# Mutating an antibody Fv against an ester cyclase

The target is an ester cyclase from Actinomycetes: MAELSDEGSKLVRTYYEQFLTAPGDLRIADEILAPDVVFDNPISPDGIHGLPAYKEFALRWYGGFPDRVFTIDELLEQEDKVAASFTITGTHRGVFMGAAPTGERITVRGMNIFRIEEGRIKEVHAFFDPRQLLGPLGLGA

The starting Fv, numbered sequentially along each chain: VH: QVQLQQSGDDLVKPGASVKLSCKASGYTFTDYSMDWIKQRPGQGLEWIGRIYLIFNETYYNEIFKGKATLTVDISSSTAYIQLSSLSSEDSAVYFCARFDLDDIGLDYWGQGTSVTVSS VL: DIQMTQSPASLSASVGETVTITCRTSGDVGNFLAWYQQKQGKSPQLLVYNVNKLADGVPSRFSGSGSVTQYTLKISSLQPEDFGNYYCQHIGFDTSTFGGGTKVEIK

This is the structural model for those sequences.
Amino acid sequence: MAELSDEGSKLVRTYYEQFLTAPGDLRIADEILAPDVVFDNPISPDGIHGLPAYKEFALRWYGGFPDRVFTIDELLEQEDKVAASFTITGTHRGVFMGAAPTGERITVRGMNIFRIEEGRIKEVHAFFDPRQLLGPLGLGA
Amino acid sequence: QVQLQQSGDDLVKPGASVKLSCKASGYTFTDYSMDWIKQRPGQGLEWIGRIYLIFNETYYNEIFKGKATLTVDISSSTAYIQLSSLSSEDSAVYFCARFDLDDIGLDYWGQGTSVTVSS
Amino acid sequence: DIQMTQSPASLSASVGETVTITCRTSGDVGNFLAWYQQKQGKSPQLLVYNVNKLADGVPSRFSGSGSVTQYTLKISSLQPEDFGNYYCQHIGFDTSTFGGGTKVEIK
């Protein structure tokens, strides 16, 4: 049985399970993200740049979906990259992207590609259908 | 150490505007956000708003929209609140407080500035 | 917006007693609940953040607890310096709300 590197996989599991999934802890970002991390995602057209901005992005999720769960469905690691497919569930119980709490449940499926650099996540590229998140909340495209 | 030094107390006339300052020291000003809080005599705390320095985004309590304007001067590490169209209801102590993303709380507060609107 | 109902509005207690202050929220605020102490004529001070984490320098006789919509600040073995006003706060991304406050007085 070949020994697999799991350094990137451990970072990505921490990202979903401790940083994003409720209750969450913004200080985890200091441990797993590069100071100059870049996050490319469908609902932030200019991207998220750096640790402080990433923590503010996470705070929006923490507030909007206090019961949120980010589940890793599949995880693949090769060289300096990790690909993870995921399912996000939660109930809209706080303000999120300007929408007052609706009580609606979300289920968002998608994937991220992570690039690991110097033991930290340096890039995150998210791919998901934004209608799965915004539709239940009554937010227009 | 972290210090938020607020401007001196003001006595102002109804209908005027006032601009209060909050000078930050002892930390990297642009790494944190700043909140403003109102407290009328003998009353509780009212959140006015928050300015996120990283995104240059400002959010207000609905009841203070049109009343309060939050700004910053990064070169002097100073936050400001401007209060317009002053009335007796605006007589209060105004605090600035640093919003800490790690603690998710207002970890350091200014000493407060008392604004008195004379009739 | 999240409404915050803090109870009791006031209480009287003797040094050495244990007191409990409750903050009820109109919606699930998760772990975004903080507590502040304000002594007369002074600025508020952060006591507890993230529901149950003590701020630096806060004595261990203070403890926070709760989840979803009901949160509690407990002061064990009340000391003379603990008399004053206490506020809970919900902290959201684009809004925040303070509770109405609880005045803790010497009996």
């Amino acid at each position: 049985m070949a020994e697999l590197s799991d350094e990137g996989s451990k970072l990505v599991r921490t990202y979903y399970e401790q940083f994003l999934t409720a209750p969450g802890d913004l200080r985890i970002a200091d441990e797993i993200l590069a100071p100059d991390v870049v996050f490319d995602n469908p609902i932030s057209p200019d991207g998220i740049h750096g640790l402080p901005a990433y923590k503010e992005f996470a705070l929006r999720w923490y507030g909007g979906f206090p019961d949120r769960v980010f589940t890793i469905d599949e995880l693949l690691e090769q060289e300096d990259k990790v690909a993870a497919s995921f399912t996000i569930t939660g109930t809209h119980r706080g303000v999120f992207m300007g929408a007052a709490p609706t009580g609606e449940r979300i289920t968002v499926r998608g994937m991220n590609i992570f690039r690991i650099e110097e033991g930290r996540i340096k890039e995150v590229h998210a791919f998901f259908d934004p209608r799965q998140l915004l539709g239940p909340l009554g937010l227009g495209a | 150490q972290v210090q938020l030094q607020q401007s001196g107390d003001d006595l102002v006339k109804p209908g005027a505007s006032v601009k209060l300052s909050c000078k930050a020291s002892g930390y990297t000003f642009t790494d944190y956000s700043m909140d403003w809080i109102k407290q009328r005599p003998g009353q509780g705390l009212e959140w006015i708003g928050r300015i996120y320095l990283i995104f240059n985004e400002t959010y207000y309590n609905e009841i203070f929209k049109g009343k309060a304007t939050l700004t910053v001067d990064i070169s002097s590490s100073t936050a400001y609140i401007q209060l317009s169209s002053l009335s007796s209801e605006d007589s209060a102590v105004y605090f600035c407080a640093r919003f800490d993303l790690d603690d998710i709380g207002l970890d350091y507060w200014g000493q407060g500035t008392s604004v008195t609107v004379s009739s | 917006d999240i409404q915050m109902t803090q109870s009791p509005a006031s209480l009287s207690a003797s040094v050495g007693e244990t007191v409990t202050i409750t903050c009820r929220t109109s919606g699930d605020v998760g772990n975004f609940l903080a507590w502040y102490q304000q002594k007369q004529g002074k600025s508020p001070q952060l006591l507890v953040y993230n529901v149950n984490k003590l701020a630096d320098g806060v004595p261990s006789r203070f403890s926070g607890s709760g989840s979803v919509t009901q949160y509690t600040l407990k002061i064990s073995s009340l000391q003379p310096e603990d008399f004053g006003n206490y506020y809970c706060q919900h902290i959201g991304f684009d809004t925040s709300t303070f509770g109405g406050g609880t005045k803790v007085e010497i009996k």

All structures and binding changes here are computed predictions, not laboratory measurements.

## Candidate 1: VH M34I and Y52H

What follows from pairing isoleucine in CDR-H1 with histidine in CDR-H2?

Prediction: Binding is weaker, and the starting design remains the parent. VH Y52 packs against target E56, while VH M34 has no steady contact. The candidate yields no reliable bound structure, so neither mutation can be singled out.

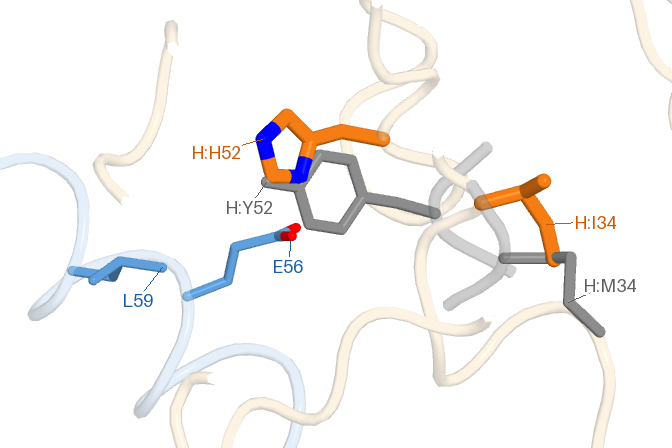
VH M34I and Y52H near target E56 and L59, with old side chains gray, new ones orange and target residues blue. Each close-up shows one of several predicted models, with close polar atoms joined by dashes; the discussion ignores those that don't recur across predictions.

## Candidate 2: VH D103L and VL G30F

How does the Fv fare with hydrophobic residues added to CDR-H3 and CDR-L1?

Prediction: It binds more strongly and becomes the parent. VL G30 only grazes target P66, whereas phenylalanine packs against both P66 and R93, plausibly because its flat ring suits the proline and the arginine. VH D103L gives up a salt bridge to target R27 and makes no steady replacement contact. The two mutations' shares cannot be separated here.

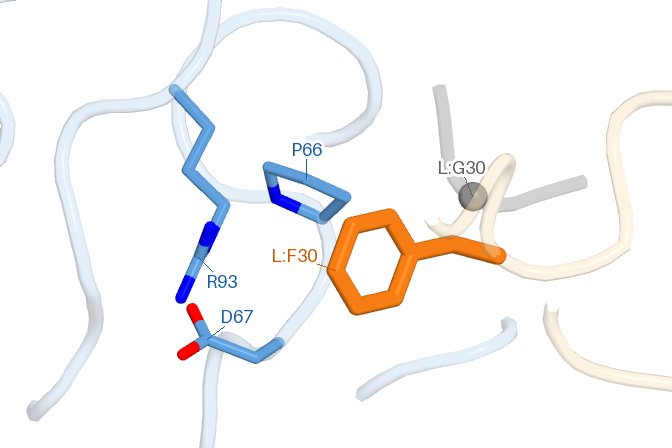
VL G30F beside target P66, D67 and R93.

## Candidate 3: VH S33N

What does a larger polar side chain do in CDR-H1?

Prediction: Binding weakens, so the parent stays. Asparagine turns serine's glancing contact with target E56 into a hydrogen bond, but VH D31 loses its packing on target P52. The new bond may not repay that shift.

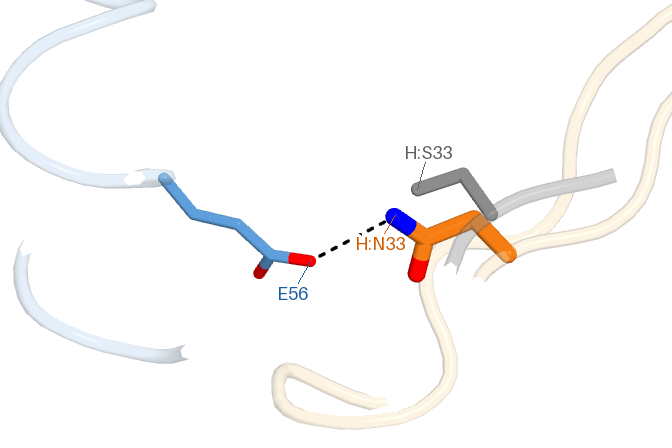
VH S33N beside target E56.

## Candidate 4: VH Y52H

How does this CDR-H2 histidine behave on its own?

Prediction: It binds more weakly than the parent and is dropped. Like tyrosine, histidine packs against target E56. It also hydrogen-bonds to that glutamate, as VH S33 now does. These added contacts leave the decline unexplained.

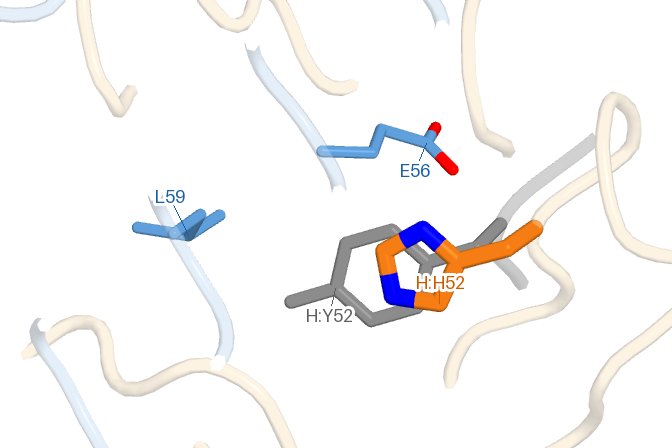
VH Y52H near target E56 and L59.

## Candidate 5: VH T58I and VL D94S

What comes of isoleucine in CDR-H2 together with serine in CDR-L3?

Prediction: The pair weakens binding and is not kept. VH 58 has no steady target contact either way, and VL S94 packs on target V95 as aspartate does. The contacts reveal no cause.

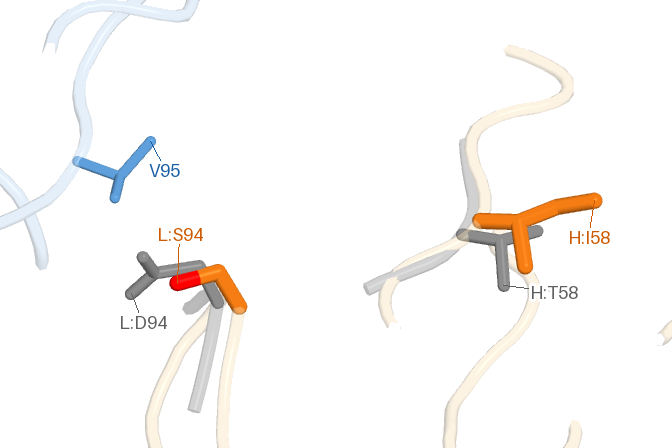
VH T58I and VL D94S, with target V95.

## Candidate 6: VH D31P and Y52M

What is the effect of proline in CDR-H1 plus methionine in CDR-H2?

Prediction: Binding is much weaker, and the parent stands. VH 31 still packs on target P52 and VH 52 on target E56, but VH L101 loses contact with target K55. Proline may constrain the loop, or methionine may fit less well than the ring it replaces.

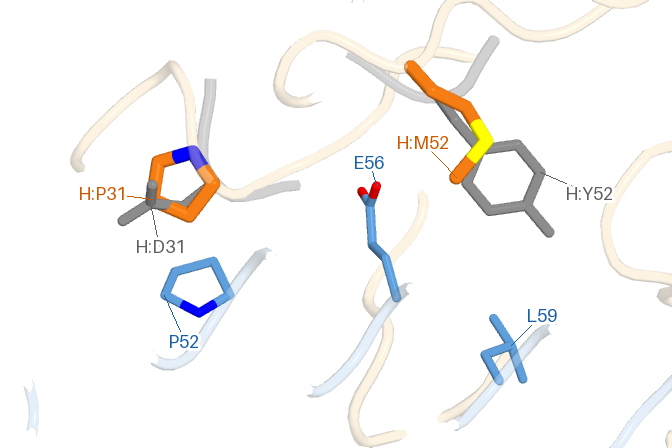
VH D31P and Y52M near target P52, E56 and L59.

## Candidate 7: VH D102W

What happens when tryptophan replaces this CDR-H3 aspartate?

Prediction: Binding is far weaker, and the mutation is discarded. VH D102 packs on target R27 and forms a salt bridge with K55, despite lying near the like-charged D30. With tryptophan, no dependable complex emerges. Losing the charge pair and adding bulk are both plausible causes.

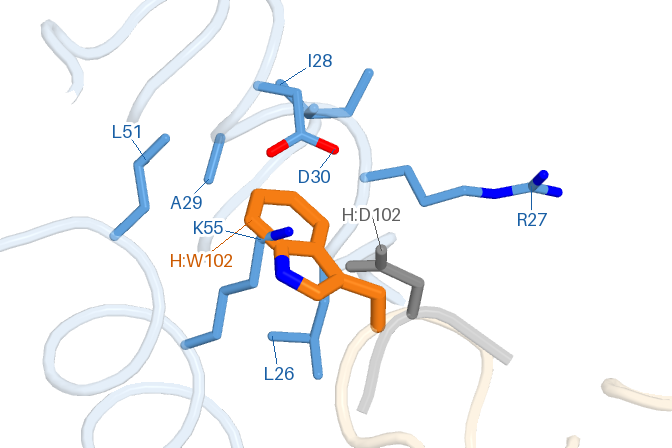
VH D102W overlaid on the parent's pose, with target L26, R27, I28, A29, D30, L51 and K55.

## Candidate 8: VH S33M and VL F30K

How do methionine in CDR-H1 and lysine in CDR-L1 fare together?

Prediction: They weaken binding sharply, leaving the parent in place. In the parent, VH S33 grazes target E56 and VL F30 packs on target P66 and R93. The candidate's placement is uncertain. Lysine might repel R93, or methionine might crowd E56.

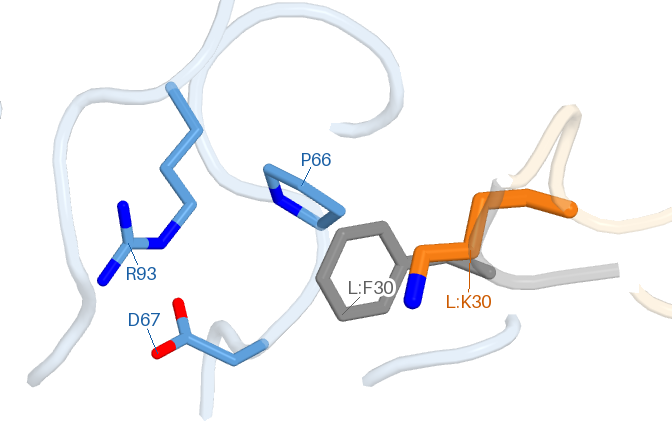
VL F30K beside target P66, D67 and R93.

## Candidate 9: VL D94N

What does swapping an acid for its amide do in CDR-L3?

Prediction: Binding becomes much weaker, so aspartate stays. Both residues pack on target V95, so the contacts offer no explanation. Since the serine in candidate 5 also removes the negative charge, that charge may matter to the loop or its surroundings.

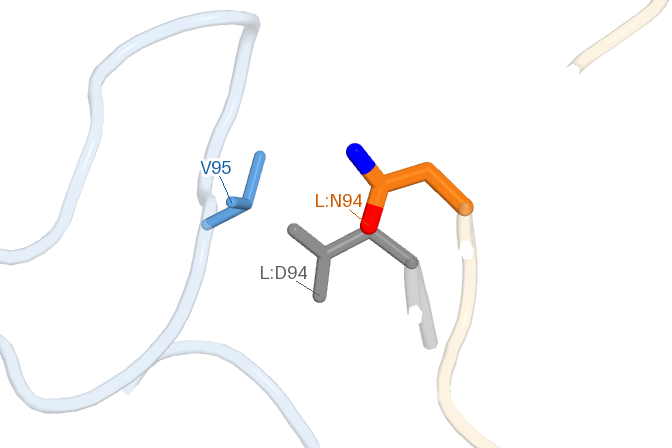
VL D94N beside target V95.

## Candidate 10: VL S96G

What results from removing this CDR-L3 side chain?

Prediction: Binding is much stronger, and this candidate is the new parent. Neither serine nor glycine makes steady contact with the target, so the effect is probably indirect. Glycine allows backbone angles that other residues disfavor, which may help the loop settle.

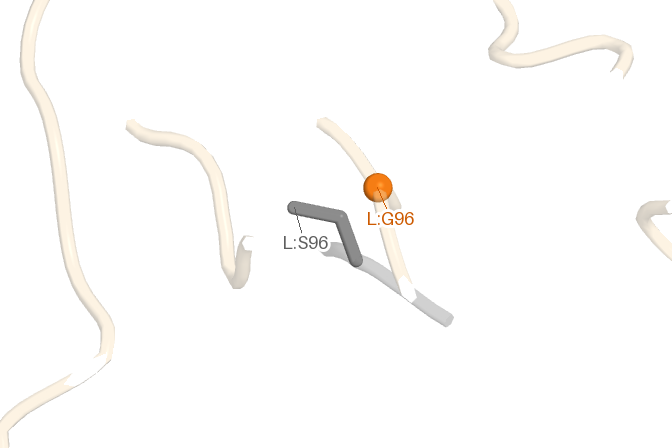
VL S96G, with no target residue close enough to be drawn.

## Candidate 11: VH F99L and I104M

How does exchanging two hydrophobic CDR-H3 residues affect the Fv?

Prediction: Weaker binding results, and neither mutation is kept. VH F99 packs on target L59, but leucine does not. VH I104 touches target L26 and L59, while methionine keeps only L59. VL F30 also loses target R93. This thinner packing probably accounts for the decline.

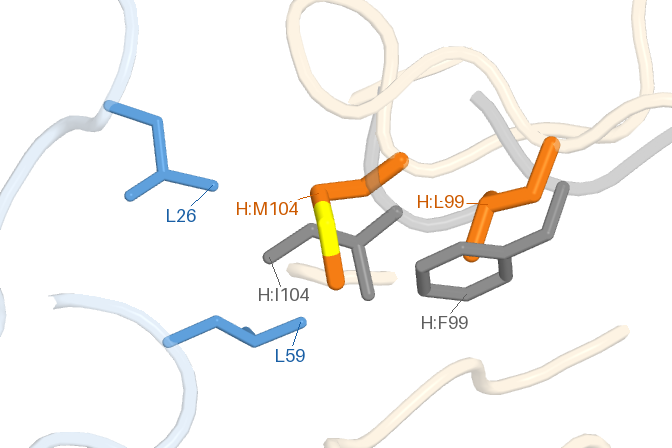
VH F99L and I104M near target L26 and L59.

## Candidate 12: VL F30L

How does leucine compare with phenylalanine in CDR-L1?

Prediction: Leucine gives weaker binding, so phenylalanine is retained. The smaller side chain still packs on target P66 but no longer on R93. This suggests that the ring's reach or flat face matters beyond hydrophobicity alone.

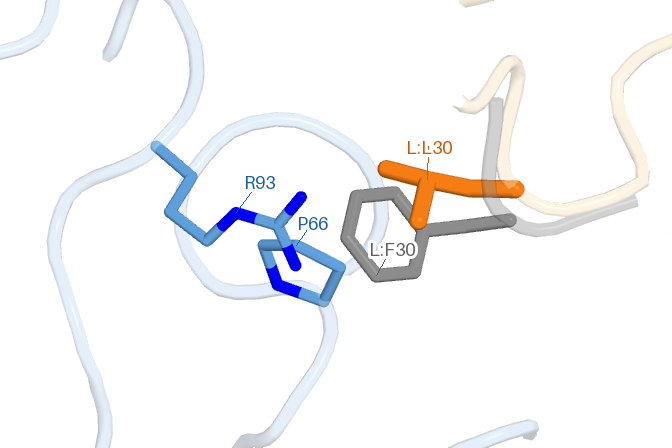
VL F30L beside target P66 and R93.

## Candidate 13: VH S33N and VL G92V

What does the CDR-H1 asparagine do alongside valine in CDR-L3?

Prediction: Binding is essentially unchanged, and the parent is kept. VH N33 again hydrogen-bonds to target E56, and VL V92 packs on target G63 where glycine has no steady contact. Valine may offset a cost of asparagine, although the parent has changed since candidate 3.

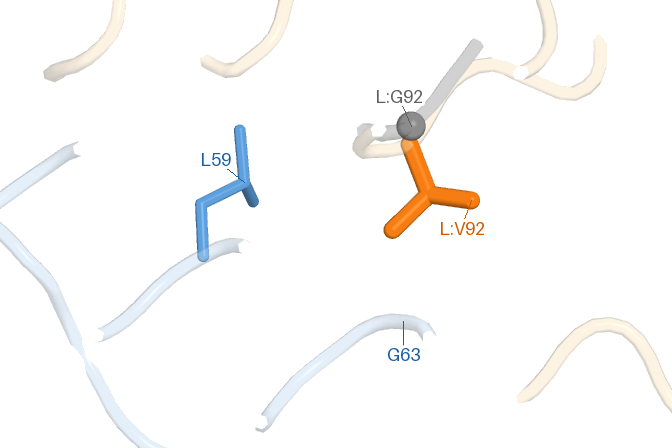
VL G92V near target L59 and G63.

## Candidate 14: VH Y52N and L101K

What follows from asparagine in CDR-H2 combined with lysine in CDR-H3?

Prediction: Binding strengthens, making this the parent. VH N52 trades tyrosine's packing on target E56 for a hydrogen bond. VH K101 keeps leucine's contacts with target L26, K55 and E56, adds P52, and forms a salt bridge with E56. Lysine's hydrocarbon stem can pack while its tip pairs with the acid.

Elsewhere, VH F55 gains target F57 and VH Y59 hydrogen-bonds to target R60, while VH I104 loses L26 and VL D94 loses V95. Better pairing around E56 is a plausible reason for the gain, but neither mutation is tested alone.

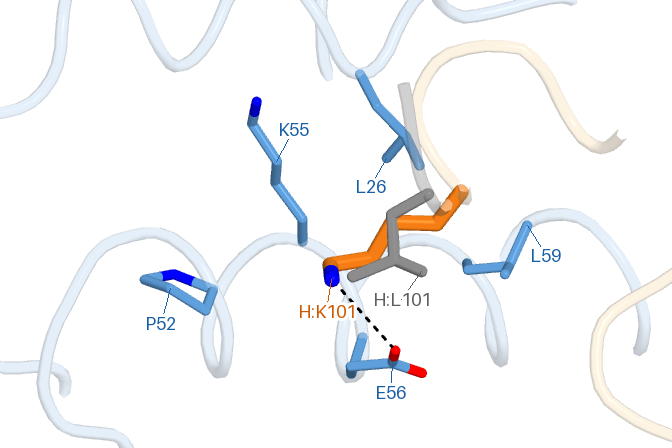
VH L101K among target L26, P52, K55, E56 and L59.

## Candidate 15: VH N52Q

What does lengthening this CDR-H2 amide by one carbon do?

Prediction: It weakens binding, so asparagine stays. Glutamine keeps the hydrogen bond to target E56 and adds packing there, and VL D94 regains target V95. However, the VH Y59 bond to target R60 disappears, as do VL F32's contact with G63 and VL F93's with V95. The extra length may nudge the Fv out of position.

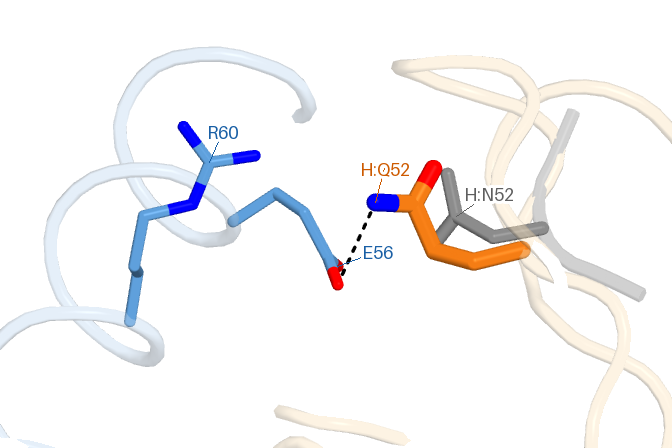
VH N52Q near target E56 and R60.

## The resulting design

Candidate 14 is the best overall, with a confidently modelled interface and much stronger predicted binding than the start. It carries VH Y52N, L101K and D103L, plus VL G30F and S96G.

Its sequence is: VH: QVQLQQSGDDLVKPGASVKLSCKASGYTFTDYSMDWIKQRPGQGLEWIGRINLIFNETYYNEIFKGKATLTVDISSSTAYIQLSSLSSEDSAVYFCARFDKDLIGLDYWGQGTSVTVSS VL: DIQMTQSPASLSASVGETVTITCRTSGDVFNFLAWYQQKQGKSPQLLVYNVNKLADGVPSRFSGSGSVTQYTLKISSLQPEDFGNYYCQHIGFDTGTFGGGTKVEIK

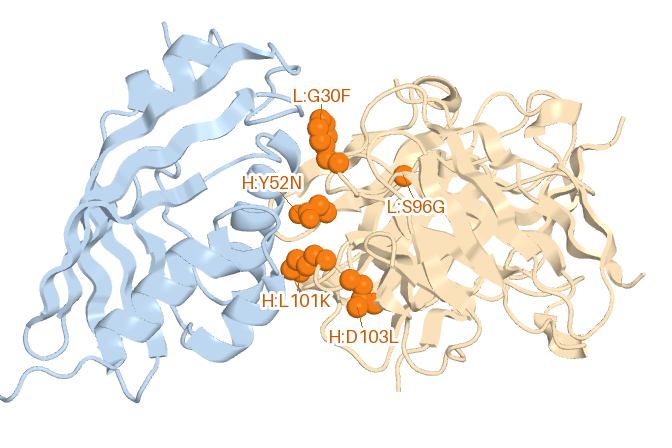
The final complex, with the target pale blue, the binder pale orange and side chains that differ from the start as orange spheres.

## What this target wants from a binder

On the target's helical face, the predictions favor complementary charges and short polar groups. Target E56 pairs with lysine at VH 101 and asparagine at VH 52. Target K55 takes aspartate at VH 102, R60 takes VH E57 and Y59, and R27 hydrogen-bonds to VL Y49.

Hydrophobic packing surrounds these pairs. VH F99, VH I104 and VL F93 cover target L59, VH I54 and F55 lie along P52 to R60, and VL F32 meets Y62 and G63. At the target's loop residues P66 and R93, phenylalanine at VL 30 is preferred to leucine. Glycine is favored at VL 96 despite making no steady contact.

The predictions argue against tryptophan at VH 102, histidine or glutamine at VH 52, removing the charge at VL 94, and the combined VH F99L and I104M exchange. They also caution against enlarging VH S33: an extra hydrogen bond to target E56 does not by itself bring stronger predicted binding.